Interviewer: What is the target, and which sequences are we starting from?

Designer: The target is Histones H3 and H4, and histones are the proteins that package DNA. The binder is a 64-residue minibinder.

Target sequence: MSVELPFAPVDTIIRRNAGNLRVSSEATEALTRRIQEQGAERAVGAAERATGDGRKTLMPEDFGVETVPDPDALELPIAPVDRIARLDIKDYRVSMDARIALASLLEAEADTVAAAAAMLARHAGRRTVKGEDIELYDELGPYFE

Starting binder: QSELEEEIEELEKIIDTLRSVIKDFRKSPYPKDPNYRKVEAAFLAAIDKLEEAIERLKEELKKQ

Here is the predicted structure of the unmutated complex.
Amino acid sequence: MSVELPFAPVDTIIRRNAGNLRVSSEATEALTRRIQEQGAERAVGAAERATGDGRKTLMPEDFGVETVPDPDALELPIAPVDRIARLDIKDYRVSMDARIALASLLEAEADTVAAAAAMLARHAGRRTVKGEDIELYDELGPYFE
Amino acid sequence: QSELEEEIEELEKIIDTLRSVIKDFRKSPYPKDPNYRKVEAAFLAAIDKLEEAIERLKEELKKQ
């Protein structure tokens, strides 16, 4: 999978959840790939819901989002998120509000994963969040709701 | 057979790790960030799901 998201916003998200821990480049890369995969997967589900409704335009409700946040409050840039949404779907339009909705979901997921990775790093007695901390949380995915 | 037993052991080790991580977090003097509390809840839920998966694997092991 090509990397659509720039690393800098993802690094910022990890650092804001890591407190005084250092953040490895491998952790940033791992989280970036995870949220791209999640974004593409969510877009496929959203497309299925839109089609079930007789629509070809993805809306925020197709992502389960009722309230679309101000995009200026997000670290994740909207244009790359739109490109992620289109990776695995064809012949759908993605509304601007749906792009923002997806970005907000991905940023919330990134915040959660970053916090989990920081807890794992501290438990290990480390001062650096590593890619393995992100990957361990990802392996637990089937066991989260 | 030994594959199922190994899988059960791996899941049990993950549970032990998660319980230890939660224990360390609860003792921590660090701020109660809402994201950290959400992670604690997710780890507790994951433990419940892992225990369910272990139960299913143990039932499958009995059939062998």
């Amino acid at each position: 999978m090509s990397v659509e998201l720039p690393f800098a916003p993802v690094d910022t998200i990890i650092r804001r959840n890591a407190g005084n821990l250092r953040v490895s480049s491998e952790a940033t890369e791992a989280l970036t790939r995870r949220i791209q995969e999640q974004g593409a997967e969510r877009a496929v589900g959203a497309a299925e819901r839109a089609t079930g409704d007789g629509r070809k335009t993805l809306m925020p409700e197709d992502f389960g989002v009722e309230t679309v946040p101000d995009p200026d409050a997000l670290e994740l840039p909207i244009a790359p998120v739109d490109r992620i949404a289109r990776l695995d779907i064809k012949d759908y339009r993605v509304s601007m509000d749906a792009r923002i909705a997806l970005a907000s979901l991905l940023e919330a997921e990134a915040d959660t994963v970053a916090a989990a990775a920081a807890m794992l790093a501290r438990h290990a007695g480390r001062r650096t969040v590593k890619g393995e901390d992100i990957e361990l949380y990802d392996e637990l995915g089937p066991y989260f709701e | 057979q030994s594959e199922l037993e190994e899988e059960i052991e791996e899941l049990e080790k993950i549970i032990d790790t998660l319980r230890s991580v939660i224990k360390d977090f609860r003792k921590s003097p660090y701020p109660k960030d809402p994201n950290y509390r959400k992670v604690e809840a997710a780890f507790l839920a994951a433990i419940d799901k892992l225990e369910e998966a272990i139960e299913r694997l143990k039932e499958e092991l009995k059939k062998q």

Interviewer: How does the starting design sit?

Designer: It uses two helices. On helix 1, the binder's L18 rests on the target's L140, V21 lies over M119, L120 and H123, F25 also meets M119, and S20 and D24 each hydrogen-bond to H123. On helix 2, N35 and Y36 hydrogen-bond to the target's N17, with Y36 also reaching R122. V39 nestles among T112, A115, A116 and M119. A42, F43, A46, K49 and L50 then run along the target's aromatic end, around Y137, Y143 and F144. All of this is modelled, and each change in binding we discuss is a computed forecast, not a laboratory result. Whether any of these designs really binds is unknown.

Interviewer: Two neighbours on helix 1 first. Should L18Q/S20A be avoided?

Designer: Yes, predicted binding drops sharply, so the starting design stays the reference. L18 touches the target's L140 and S20 hydrogen-bonds to H123; the mutant has no reliable modelled placement to compare. Polar glutamine probably suits greasy L140 poorly, but the two mutations can't be separated.

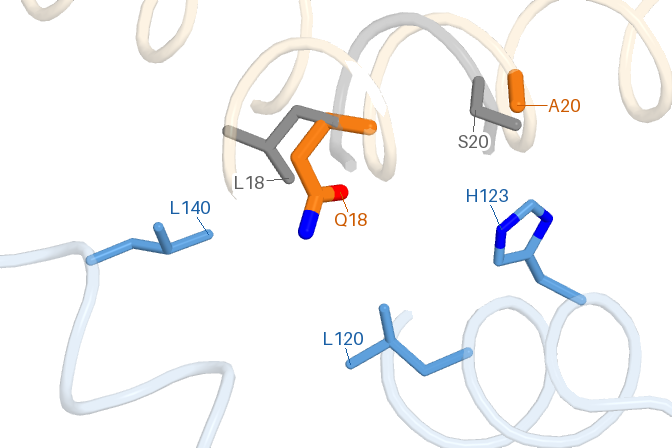
Close-up of L18Q/S20A, with the old side chains in gray, the new ones in orange and the target's L120, H123 and L140 in blue. These views use one predicted model apiece and draw its polar contacts as dashes; the discussion ignores those that don't recur across predictions.

Interviewer: Tighter or looser binding after D24N, also on helix 1?

Designer: Looser, by prediction, and the reference is kept. D24 hydrogen-bonds to the target's H123, whereas the mutant's pose is too uncertain to read. Asparagine is similar in size but uncharged, so the negative charge beside a histidine probably matters.

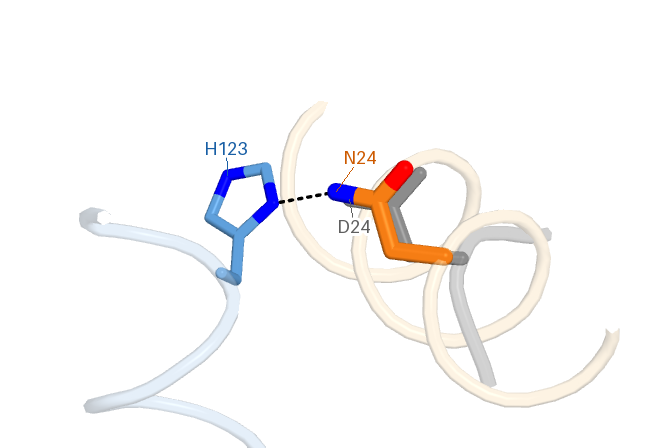
Close-up of D24N beside the target's H123.

Interviewer: Would E10R/A53K, one mutation on each helix, leave the binder binding the target any differently from the reference?

Designer: Yes, more strongly, according to the prediction, and this mutant becomes the reference. A53 makes only slight contact with the target's Y143; K53 lies along that ring and hydrogen-bonds to it. Position 10 has no lasting contact before or after. The longer lysine may well help, but the pair was only tried together, so the credit stays shared.

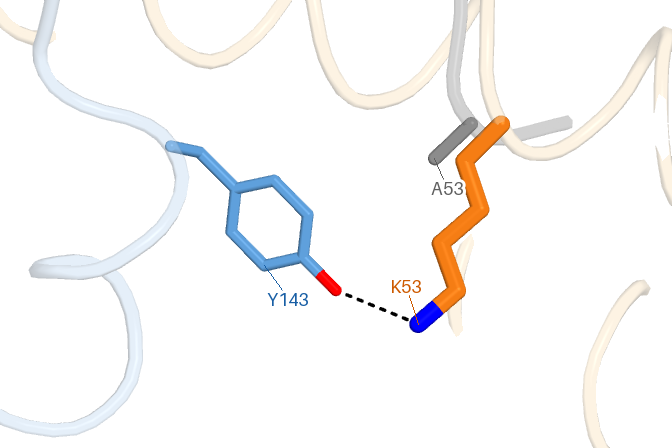
Close-up of A53K beside the target's Y143.

Interviewer: Should V21Q, in the middle of helix 1, be avoided?

Designer: Yes, the model expects much weaker binding, and the reference stands. V21 sits against the target's M119 and H123. The mutant gives no trustworthy pose, and the likely problem is a polar side chain replacing a nonpolar one next to M119.

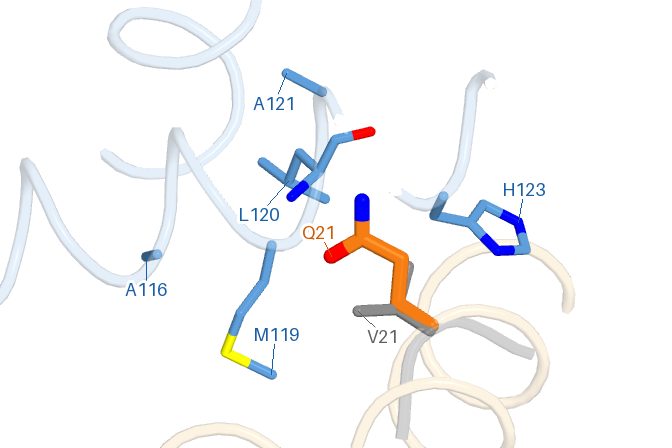
Close-up of V21Q, laid onto the earlier design's pose, with the target's A116, M119, L120, A121 and H123.

Interviewer: Tighter or looser binding after K49W, on helix 2?

Designer: Much looser, the prediction says, so the reference is unchanged. K49 contacts the target's Y143 and E145, and no dependable placement emerges for W49. Tryptophan could in principle stack on a tyrosine, but it gives up the positive charge near E145, which is probably part of the cost.

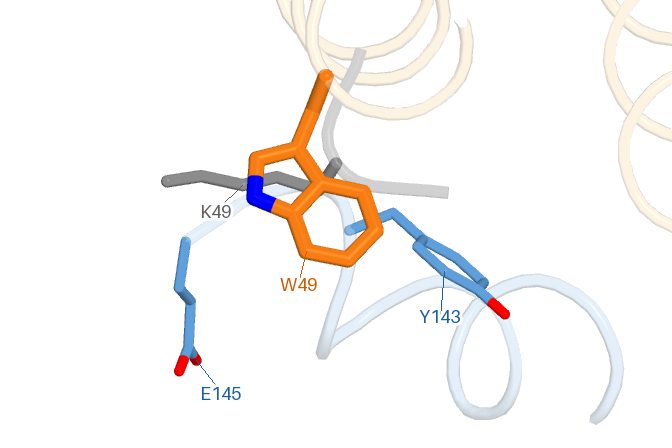
Close-up of K49W with the target's Y143 and E145.

Interviewer: Would L18I/L50V leave the binder binding the target any differently from the reference?

Designer: Yes, more weakly, in the prediction, and the reference holds. Both new side chains keep their partners, I18 on the target's L140 and V50 on Y143. Elsewhere, K38 loses T112 and K53 loses its hydrogen bond to Y143, while Y30 gains one to R122 and N35 gains contact with D111. The branched side chains may fill the space less well than leucine, though neither mutation can be blamed alone.

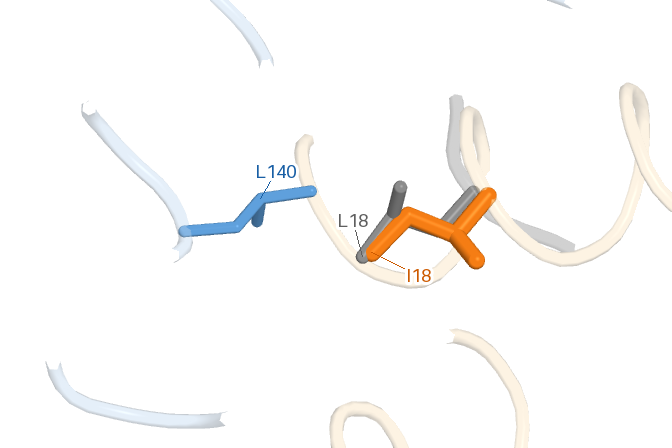
Close-up of L18I beside the target's L140.

Interviewer: Back to position 21. Should V21A be avoided?

Designer: Yes, binding is predicted to drop, and the reference remains. A21 still touches the target's H123 but no longer M119, and N35 loses its hydrogen bond to N17. New contacts from S20 to H123 and from F43 to L120 don't make up for it. Alanine is probably too small to cover M119.

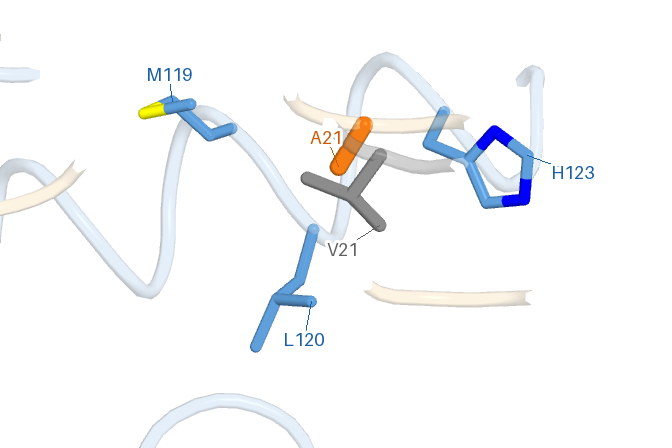
Close-up of V21A with the target's M119, L120 and H123.

Interviewer: Tighter or looser binding after L50H, on helix 2?

Designer: Looser, on the model's estimate, so the reference carries on. L50 rests on the target's Y143. H50 instead hydrogen-bonds to the backbone of L140, and the mutant also loses contacts from Y36 to A115 and from A46 to Y143, plus K53's hydrogen bond to Y143. One new polar contact probably doesn't repay the lost nonpolar ones.

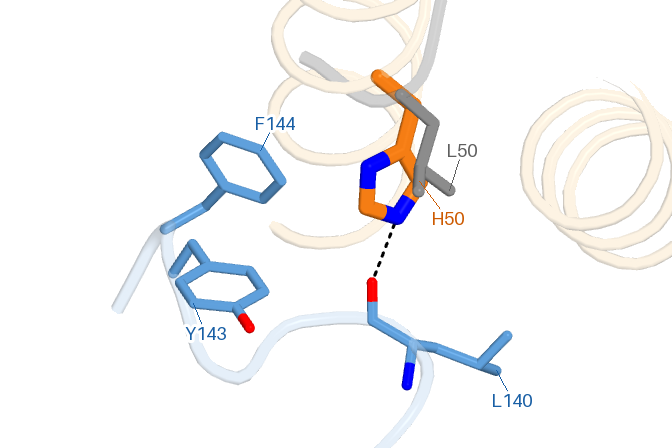
Close-up of L50H with the target's L140, Y143 and F144.

Interviewer: Would A46D leave the binder binding the target any differently from the reference?

Designer: Yes, far more weakly, by prediction, and the reference is retained. A46 is tucked against the target's Y143 and F144, and the mutant can't be placed with confidence. A negative charge is likely a poor match for two aromatic rings.

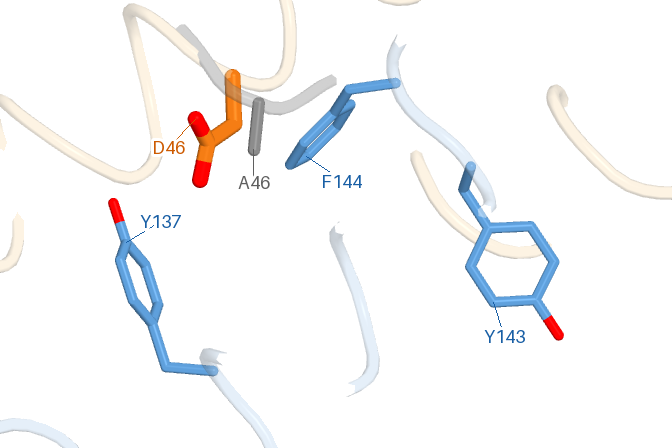
Close-up of A46D with the target's Y137, Y143 and F144.

Interviewer: Should K38R/V39M, early in helix 2, be avoided?

Designer: Yes, a large loss of binding is predicted, and the reference stays put. K38 lies on the target's T112, and V39 sits among T112, A115, A116 and M119; neither replacement has a reliable modelled position. Methionine is longer than valine and may not fit beside those small alanines, but K38R could also contribute.

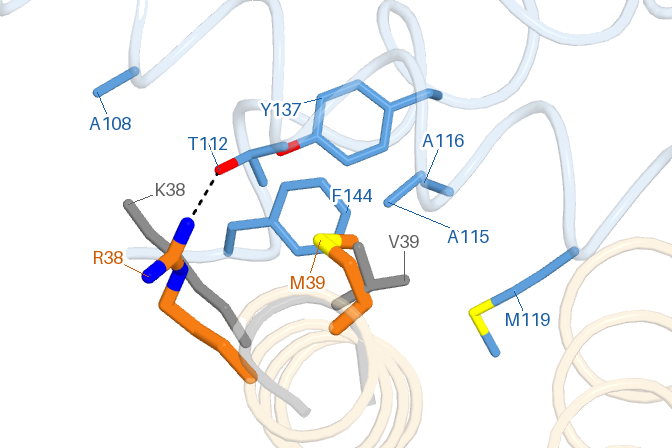
Close-up of K38R/V39M with the target's A108, T112, A115, A116, M119, Y137 and F144.

Interviewer: Tighter or looser binding after A46V/K49G?

Designer: Much looser, as computed, and the reference persists. V46 keeps the target's F144 but loses Y143, while G49 has no side chain left to hold Y143 or E145. K53's hydrogen bond to Y143 goes too, and L11 newly touching Y143 doesn't compensate. Losing lysine's reach and charge probably hurts, but the mutations came as a pair.

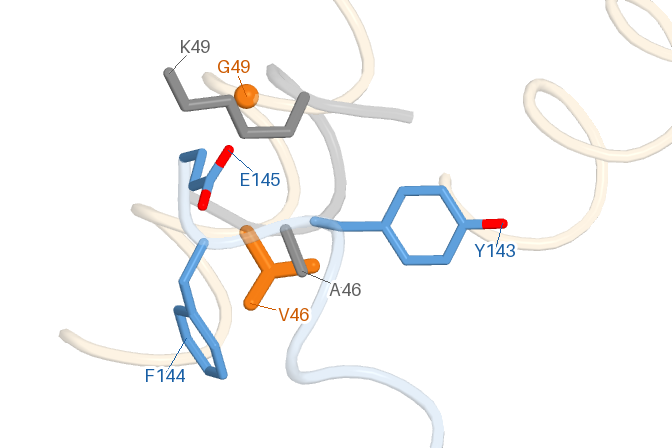
Close-up of A46V/K49G with the target's Y143, F144 and E145.

Interviewer: Would S20G, on helix 1, leave the binder binding the target any differently from the reference?

Designer: Yes, much more strongly, the prediction says, and this mutant is the new reference. That is surprising locally, since S20's hydrogen bond to the target's H123 shrinks to a faint touch. Elsewhere I14 now meets L136, and N35 contacts D111 and hydrogen-bonds to T112, while Y30 lets go of R122. Those gains may outweigh the loss, but the contacts don't show why glycine would bring them about.

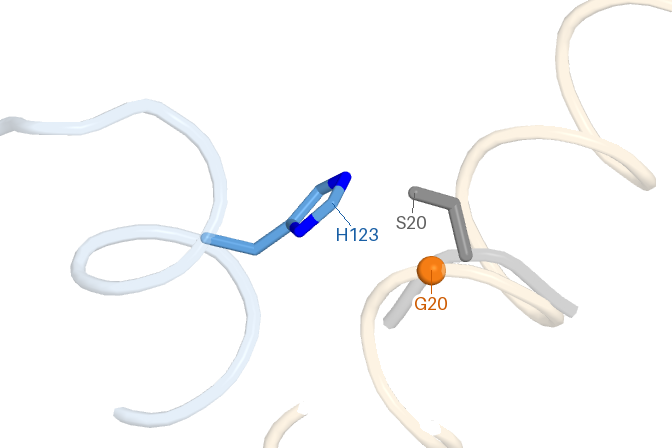
Close-up of S20G beside the target's H123.

Interviewer: Should V39H/L50E, both on helix 2, be avoided?

Designer: Yes, predicted binding falls steeply, and the reference is untouched. V39 touches the target's T112, A115, A116 and M119, and L50 touches Y143; the mutant yields no pose worth trusting. Both mutations put polar groups where nonpolar ones sat, which probably costs contact, though their shares are unknown.

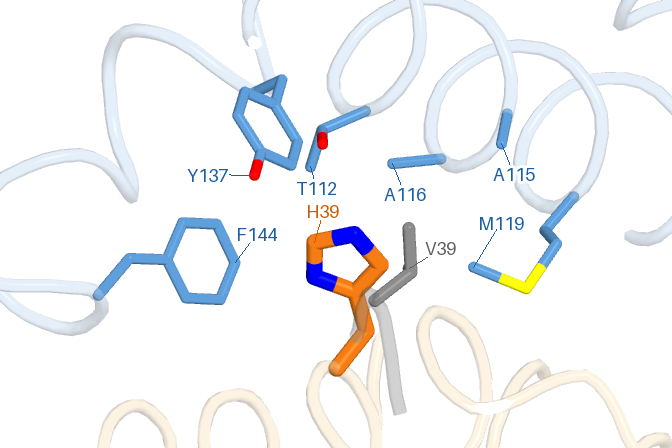
Close-up of V39H with the target's T112, A115, A116, M119, Y137 and F144.

Interviewer: Tighter or looser binding after R10F/K49Y?

Designer: Much looser, in the model's view, so the reference is kept. In the reference, R10 forms a salt bridge with the target's E139, and F10 has no lasting contact. Y49 still rests on Y143. I14 loses L136, V21 loses L120 and N35 loses its hydrogen bond to T112, against gains from Y36 to R122 and F43 to M119. Removing two positive charges near an acidic stretch is a plausible cause, but the mutations aren't separated.

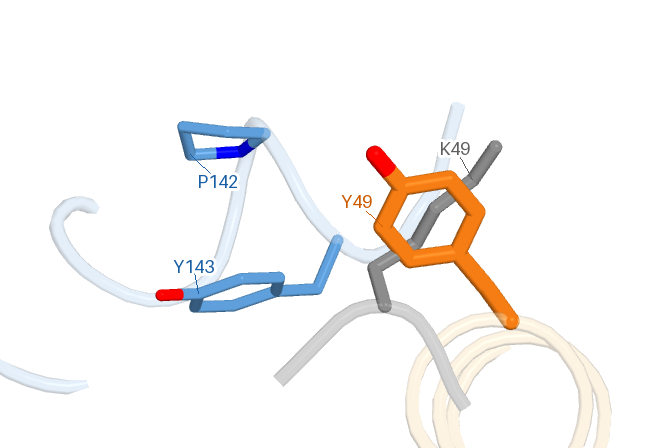
Close-up of K49Y with the target's P142 and Y143.

Interviewer: Would A46I leave the binder binding the target any differently from the reference?

Designer: Yes, far more weakly, by the model's reckoning, and the reference stands. I46 keeps the target's F144 but trades Y143 for L140, and I14 shifts from L136 to L140. The extra bulk probably disturbs a close fit, even though it is nonpolar.

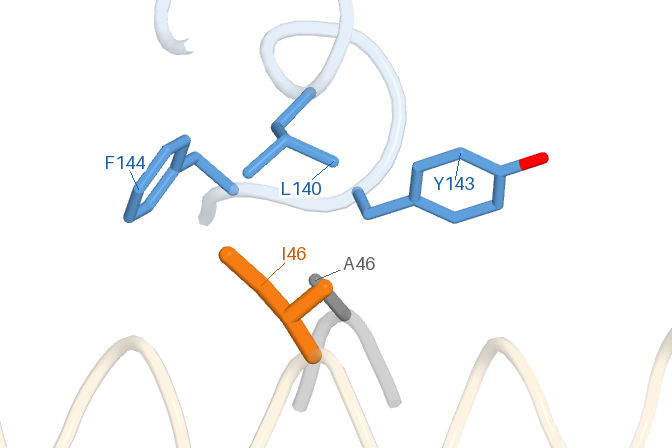
Close-up of A46I with the target's L140, Y143 and F144.

Interviewer: Another alanine on helix 2, then. Should A42L be avoided?

Designer: No, it's predicted to strengthen binding, and the mutant becomes the reference. A42 meets only the target's F144; L42 covers both F144 and Y137. N35 loses its hydrogen bond to T112. The larger nonpolar surface against two aromatic rings probably more than pays for that.

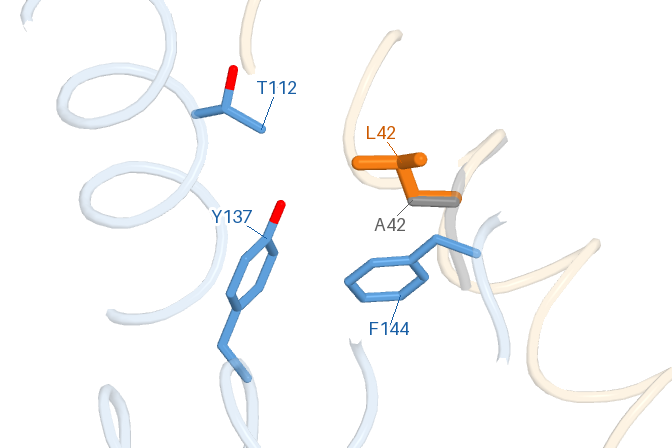
Close-up of A42L with the target's T112, Y137 and F144.

Interviewer: Tighter or looser binding after V21M?

Designer: Much looser, according to the prediction, and the reference remains. M21 touches the same target residues as V21: M119, L120 and H123. I14 loses L136, and F43 swaps L120 for M119. These small shifts don't fully explain so large a drop; methionine's extra length may strain the fit.

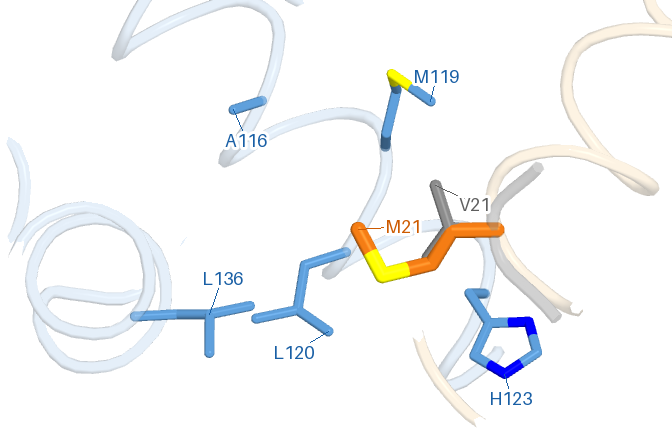
Close-up of V21M with the target's A116, M119, L120, H123 and L136.

Interviewer: Would E52I, on helix 2, leave the binder binding the target any differently from the reference?

Designer: No, essentially no differently, as predicted, so the reference is not replaced. Position 52 has no lasting contact with the target before or after, which fits a neutral result.

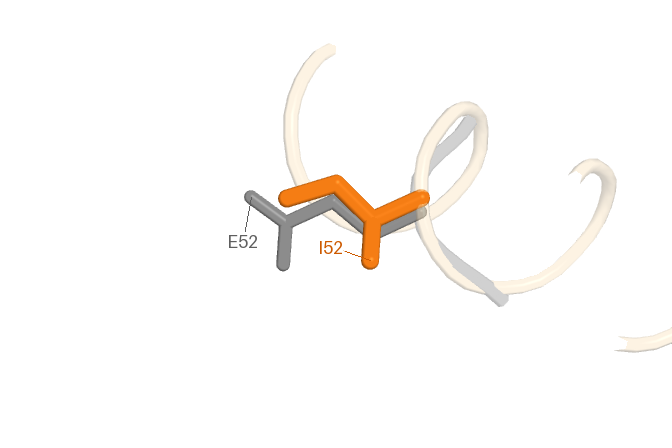
Close-up of E52I, with no target residue close enough to be drawn.

Interviewer: Which design comes out best overall?

Designer: The A42L mutant, which carries E10R/S20G/A42L/A53K relative to the start. Its predicted binding is far stronger than the starting design's, and its interface is modelled with confidence.

Final binder: QSELEEEIERLEKIIDTLRGVIKDFRKSPYPKDPNYRKVEALFLAAIDKLEEKIERLKEELKKQ

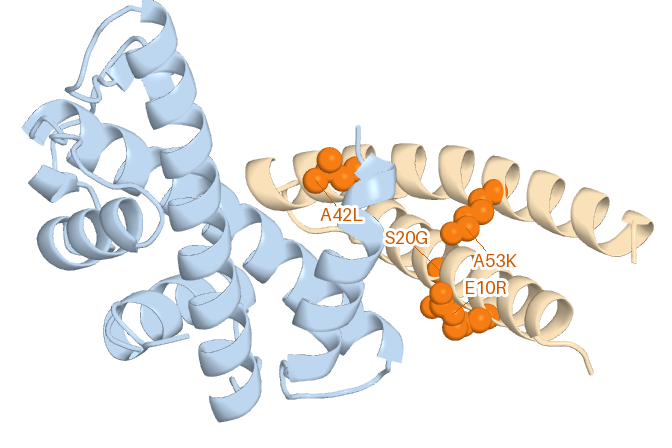
The whole final complex, with the target in pale blue, the binder in pale orange and the side chains that differ from the start as orange spheres.

Interviewer: So what does this target want from a binder?

Designer: The predictions favor a nonpolar core flanked by well-placed charges. At position 21, facing the target's M119, L120 and H123, keep valine: glutamine, alanine and methionine are all predicted to be worse. V39, among T112, A115, A116 and M119, also looks best kept, though its replacements were only tried in pairs.

Along the aromatic end, size matters position by position. Leucine at 42 is favored against Y137 and F144, while position 46 should stay alanine, since aspartate and isoleucine each do much worse. Leucine at 50 suits Y143 better than histidine does, and leucine at 18 is the sensible choice against L140, with less certainty.

For charge, keep D24 beside H123 and K49 near Y143 and E145. R10 facing E139 and K53 on Y143 look useful, but they arrived together. Glycine at 20 is strongly favored, for reasons the contacts leave open. Avoid polar side chains in the nonpolar core, extra bulk at 21 or 46, and the loss of positive charge near the target's acidic end.